A protein surface that mixes exposed hydrophobic side chains with acidic and polar ones poses a chemical problem: a binder must cover the greasy parts without leaving polar groups cut off from water and unpaired. The target here, ribosome hibernation promoting factor from Klebsiella oxytoca, offered such a surface.

Target sequence: MQLNITGHNVEITPAMRDFVTAKFSKLEQFFDRINQVYIVLKVEKVTQIADANLHVNGGEIHASAEGQDMYAAIDGLIDKLARQLTKHKDKLKQH

The starting design was a helical minibinder of 63 residues: SQQQQQFQFYLQQLYRNFEQNGGIEEEIQRILQAVAQRMPKRYLRTFEREMEYLLKKQKKKNQ

Here is the predicted structure of the unmutated complex.
């Protein structure tokens, strides 16, 4: 899994990078064949946003989440991605 | 934004204190108080997470 993290109006700290890396490593334990992850962490006015595109076998998965702080936004993003990865895995199982 | 730039300045001070001075407690408390008094609560929550990360990393390094 290749992980790319970009900040818009936010400096990506070592703490944020480690948090994101740990969260996506956990996802990979349950959802193999995640090839590339492109995550953007951004602040728009007062809104903290985490946005990601995942390149997986059989397609792409996109999700976005807001939070009261950046770490909450990342957690919400992971929950949304986990739901979409589950749907993708179930679709592949039908074959 | 001006708030985001000000917050990044406080974060840079925090990280510099750990990198250059080993995390002087008086300086950590000074920066924490400034964030708590001058920034919205969402920034304080993020700052506290950054501070906890650095404290944990320093403790592990000193083992």

All structures and binding outcomes described here came from computational prediction, and none was measured.

## Variant 1: S1H

S1H left the modelled interaction essentially unchanged. The serine at the binder's N-terminus had no lasting contact, whereas histidine hydrogen-bonded to target N9, and binder R42 gained a hydrogen bond to the backbone of target V46. Exposed hydrogen bonds may do little more than replace those with water. The starting design was kept.

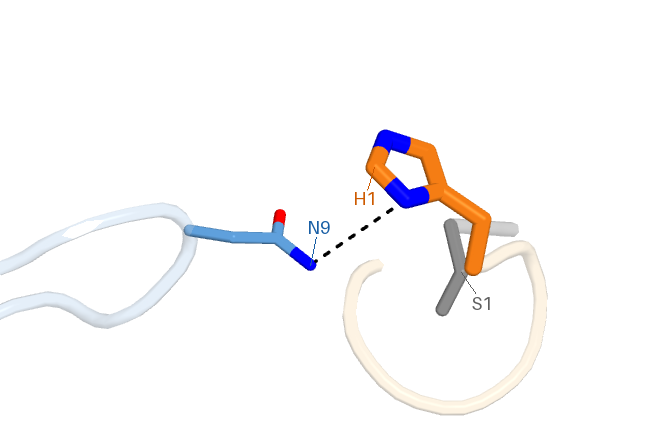
S1H beside target N9, with the old side chain in gray, the new one in orange and the target residue in blue. Each close-up shows one of several predicted models, with close polar atoms joined by dashes; the discussion ignores those that don't recur across predictions.

## Variant 2: Q4S/R45H/E50L

Q4S/R45H/E50L was predicted to destabilize the complex severely. In helix 1, Q4 had touched target N9 and V43 and hydrogen-bonded to the N9 backbone. In helix 3, R45 had formed a salt bridge with target D69, and E50 had hydrogen-bonded to target T13 and Y71. The variant could not be placed reliably, perhaps because these polar pairings were disrupted together, and it was dropped.

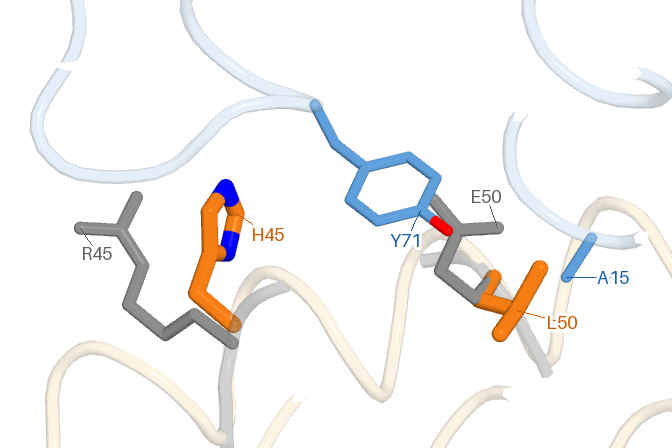
E50L and R45H with target A15 and Y71, the old binder overlaid on the new pose.

## Variant 3: I24D/R49Y/E52D

With I24D/R49Y/E52D, the modelled interaction got stronger. In helix 3, R49 had rested against target Y71, and tyrosine reached target F19 as well. Loop position 24 and helix position 52 made no lasting contact before or after. An aromatic ring plausibly suited this aromatic patch, though its effect was not isolated. All three substitutions were carried forward.

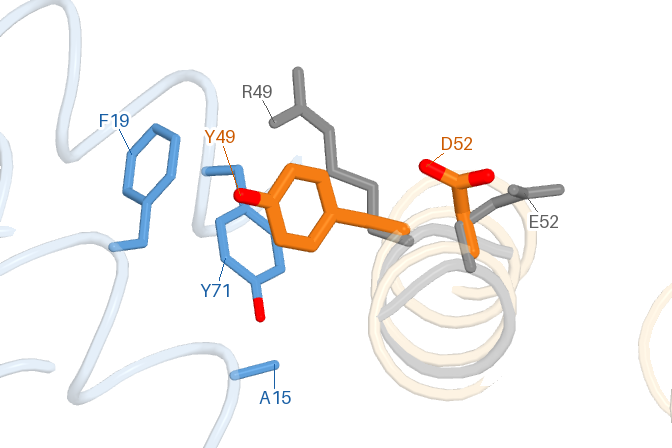
R49Y and E52D, shown with target A15, F19 and Y71.

## Variant 4: Q8R/Y49E

Q8R/Y49E made the modelled interaction far weaker than in the best design so far. Q8 in helix 1 had only grazed target V10 and E11, while binder Y49 had lain against target F19 and Y71. No dependable arrangement emerged afterward. A carboxylate probably suited those rings poorly, but R8 could also have contributed. Neither substitution was kept.

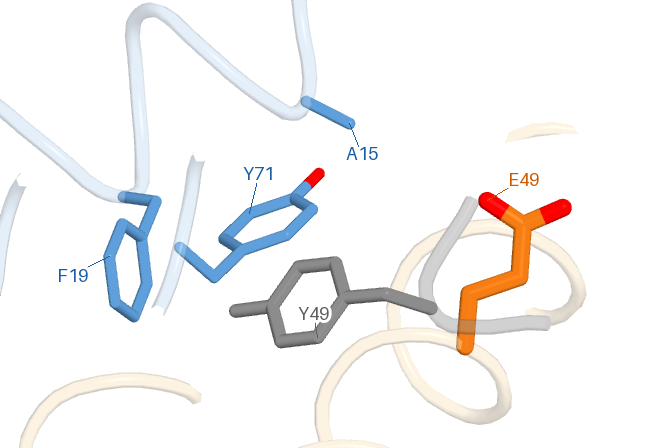
Y49E with target A15, F19 and Y71.

## Variant 5: T46F

The single substitution T46F was predicted to destabilize the complex greatly. Threonine in helix 3 had sat against target Y71, and with phenylalanine the binder's placement became uncertain. The likely explanation was too little room for a large ring, possibly compounded by losing the hydroxyl. Threonine stayed.

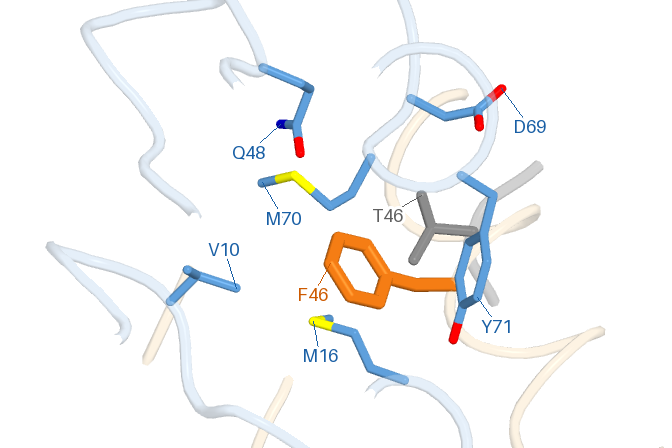
T46F among target V10, M16, Q48, D69, M70 and Y71.

## Variant 6: L32Q/P40D/L55K

L32Q/P40D/L55K strengthened the modelled interaction and became the best design so far. In the loop before helix 3, D40 touched target V46, where proline had made no lasting contact. Helical positions 32 and 55 remained outside the interface.

Elsewhere, binder Y43 gained a hydrogen bond to the target K45 backbone, and binder Q8 and R42 met target E11 and Q68, respectively, while binder T46 lost contact with target Y71. Removing the rigid proline may have let helix 3 settle differently, although this variant alone could not assign the credit.

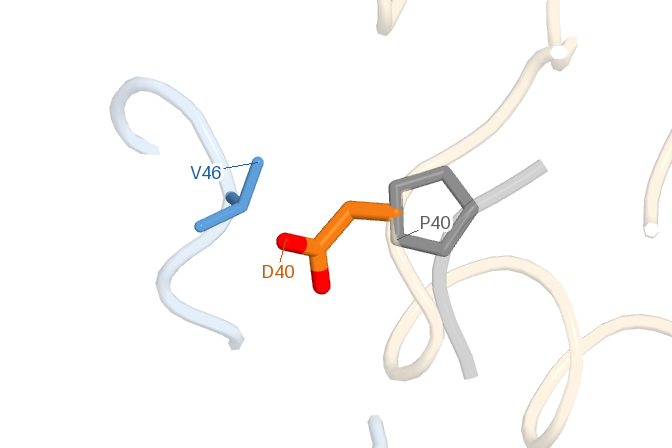
P40D beside target V46.

## Variant 7: F9Y/I31L/Y49R

After F9Y/I31L/Y49R, predicted stability was about the same, so the variant was not adopted. Positions 9 and 31, in helices 1 and 2, had no persistent target contact. Arginine at 49 gave up target F19, kept Y71 and formed a salt bridge with target D69. Charge pairing may have offset the lost aromatic contact, a reason for caution in crediting variant 3 to tyrosine alone.

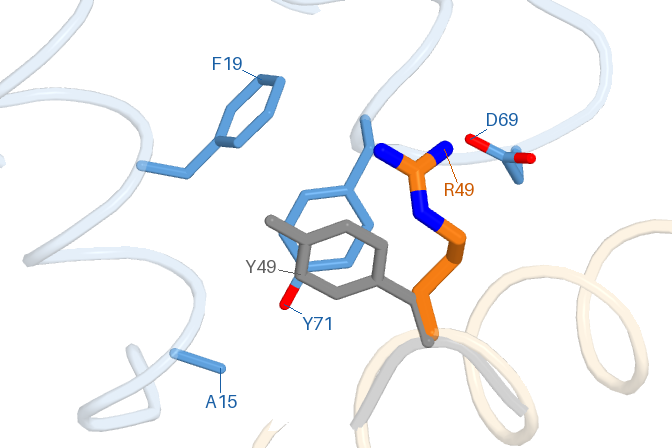
Y49R with target A15, F19, D69 and Y71.

## Variant 8: R42V

R42V sharply weakened the modelled interaction and was discarded. Early in helix 3, arginine had spanned target V46 and Q68, but valine reached only V46. Binder Y15 and Y43 lost contact with target T13 and V46, respectively, and binder T46 lost a hydrogen bond to the target M70 backbone, although binder Q4 gained target V10. These scattered changes suggested that the long arginine helped seat the whole binder.

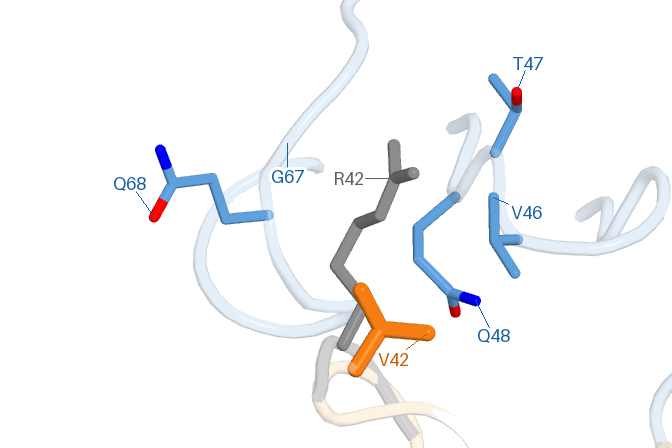
R42V with target V46, T47, Q48, G67 and Q68.

## Variant 9: Q12R/Q58N

Q12R/Q58N was predicted to stabilize the complex, and both substitutions were retained. Q12 in helix 1 had merely brushed target E11, whereas the longer, positively charged arginine formed a salt bridge with it. Position 58 in helix 3 stayed out of contact, making the new charge pair the likelier, though unproven, cause.

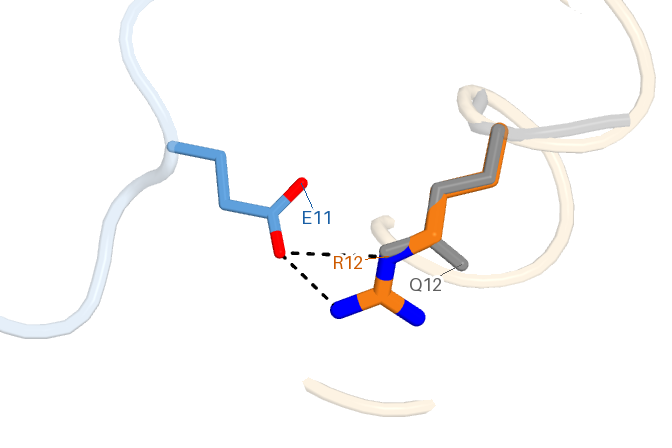
Q12R beside target E11.

## Variant 10: R42K/Y53R

The modelled interaction became much weaker with R42K/Y53R. Binder R42 had contacted target V46 and Q68. Farther along helix 3, Y53 had covered target P14, A15 and D18 and hydrogen-bonded to D18. The variant had no trustworthy binding geometry and was set aside. Lysine preserves charge but lacks arginine's flat guanidinium group, and arginine cannot reproduce a tyrosine ring, so either change could have mattered.

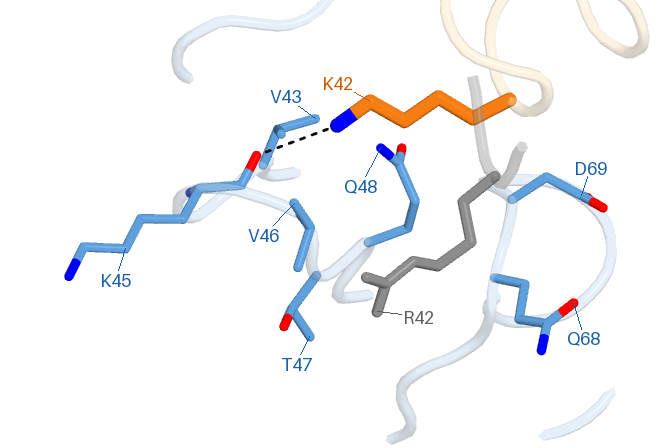
R42K amid target V43, K45, V46, T47, Q48, Q68 and D69.

## Variant 11: E50D

E50D gave a stronger modelled interaction and was carried forward. Shorter by one methylene, aspartate in helix 3 kept the hydrogen bonds to target T13 and Y71 but no longer pressed against T13. Binder Y49 also gained contact with target A15. The shorter side chain may have allowed a snugger fit while satisfying the same hydroxyl groups.

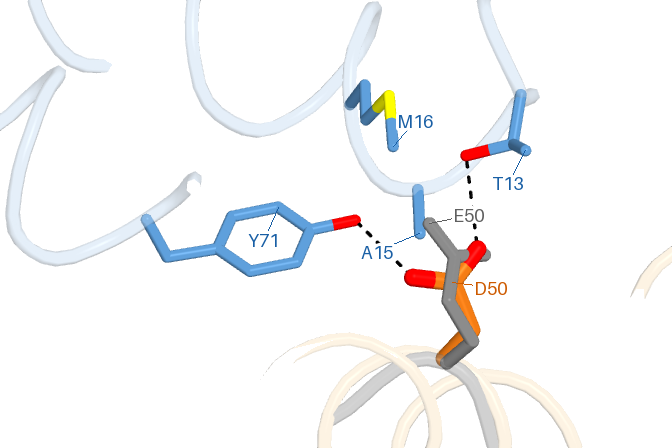
E50D with target T13, A15, M16 and Y71.

## Variant 12: R42L/Y53K

R42L/Y53K brought a large predicted destabilization and was rejected. It replaced the arginine lying across target V46 and Q68 and the tyrosine against target P14, A15 and D18, leaving no well-defined complex. As in variant 10, a positive charge at 53 did not rescue binding in the model, despite the nearby D18. Position 53 was never changed alone, so its share remained unknown.

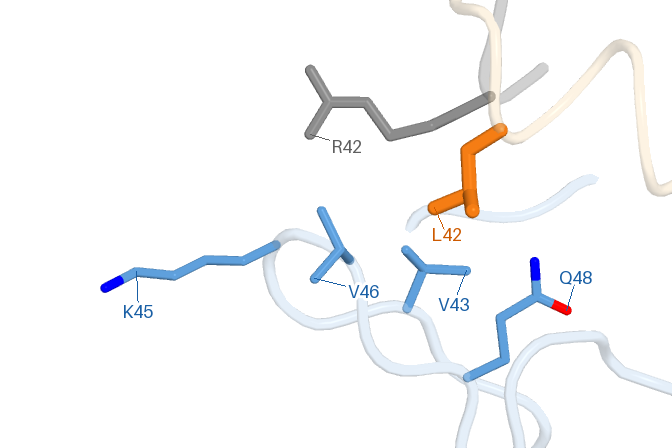
R42L with target V43, K45, V46 and Q48, the old binder overlaid on the new pose.

## Variant 13: D40P

The reversion D40P weakened the modelled interaction. Proline lost the loop's contact with target V46, and binder Y43 lost both target V43 and its hydrogen bond to the K45 backbone. Binder R42 traded target Q68 for Q48 and a backbone hydrogen bond with V46, while binder Q8 gained target V10. This isolated change supported a role for P40D in variant 6, and aspartate stayed.

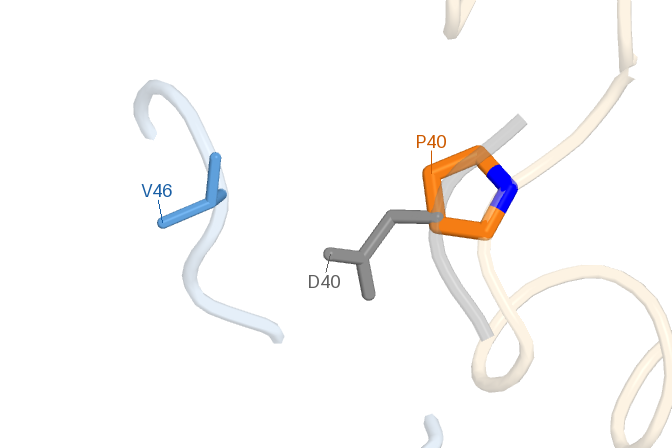
D40P beside target V46.

## Variant 14: Q4L

Q4L was predicted to stabilize the complex slightly and was kept. Glutamine in helix 1 had hydrogen-bonded to the target N9 backbone and touched V43, whereas leucine nestled against target N9, V10 and V43. Binder Q8 now bonded to that backbone, and binder T46 to target Q48. Better hydrophobic contact, with a neighbor taking over the polar role, probably explained the small gain.

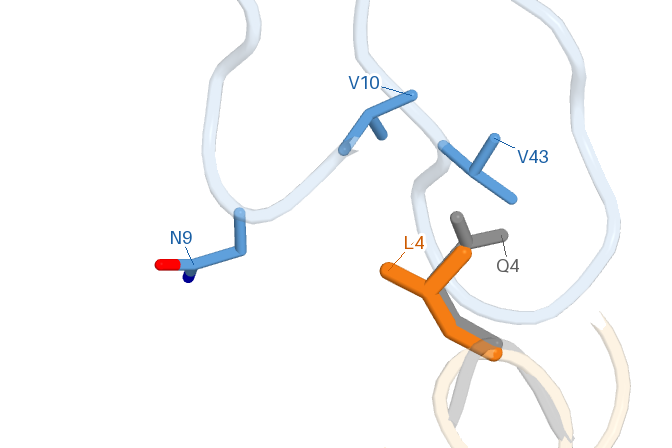
Q4L with target N9, V10 and V43.

## The final design and what the target wants

The best design overall carried Q4L/Q12R/I24D/L32Q/P40D/R49Y/E50D/E52D/L55K/Q58N. Its interface was confidently predicted, and its modelled interaction was far stronger than at the start.

Final sequence: SQQLQQFQFYLRQLYRNFEQNGGDEEEIQRIQQAVAQRMDKRYLRTFEYDMDYLKKKNKKKNQ

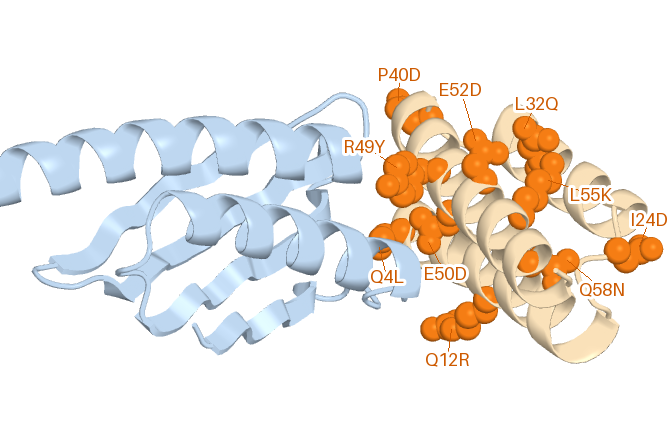
The final complex, with the target in pale blue, the binder in pale orange and side chains that differ from the start as orange spheres.

The predictions favored an interface carried mainly by binder helix 3: arginine at 42 against target V46 and Q68, a small polar threonine at 46, and a short carboxylate at 50 for target T13 and Y71. Tyrosine at 49 suited target A15, F19 and Y71, with arginine apparently tolerated. Binder Y43 and Y53 combined ring packing with hydrogen bonds, and binder R45 met target Q68 and D69. In the preceding loop, aspartate at 40 was preferred to proline.

On helix 1, the favored design placed leucine at 4 against target V10 and V43, glutamine at 8 along the target backbone, arginine at 12 opposite target E11, and tyrosine at 15 over target T13 and P14.

The predictions argued most directly against a bulky ring at 46, valine at 42 and proline at 40. Less certainly, because the substitutions came in groups, they discouraged an acid at 49, replacing Y53 with a basic residue, and stripping away the polar pairings of 45 and 50.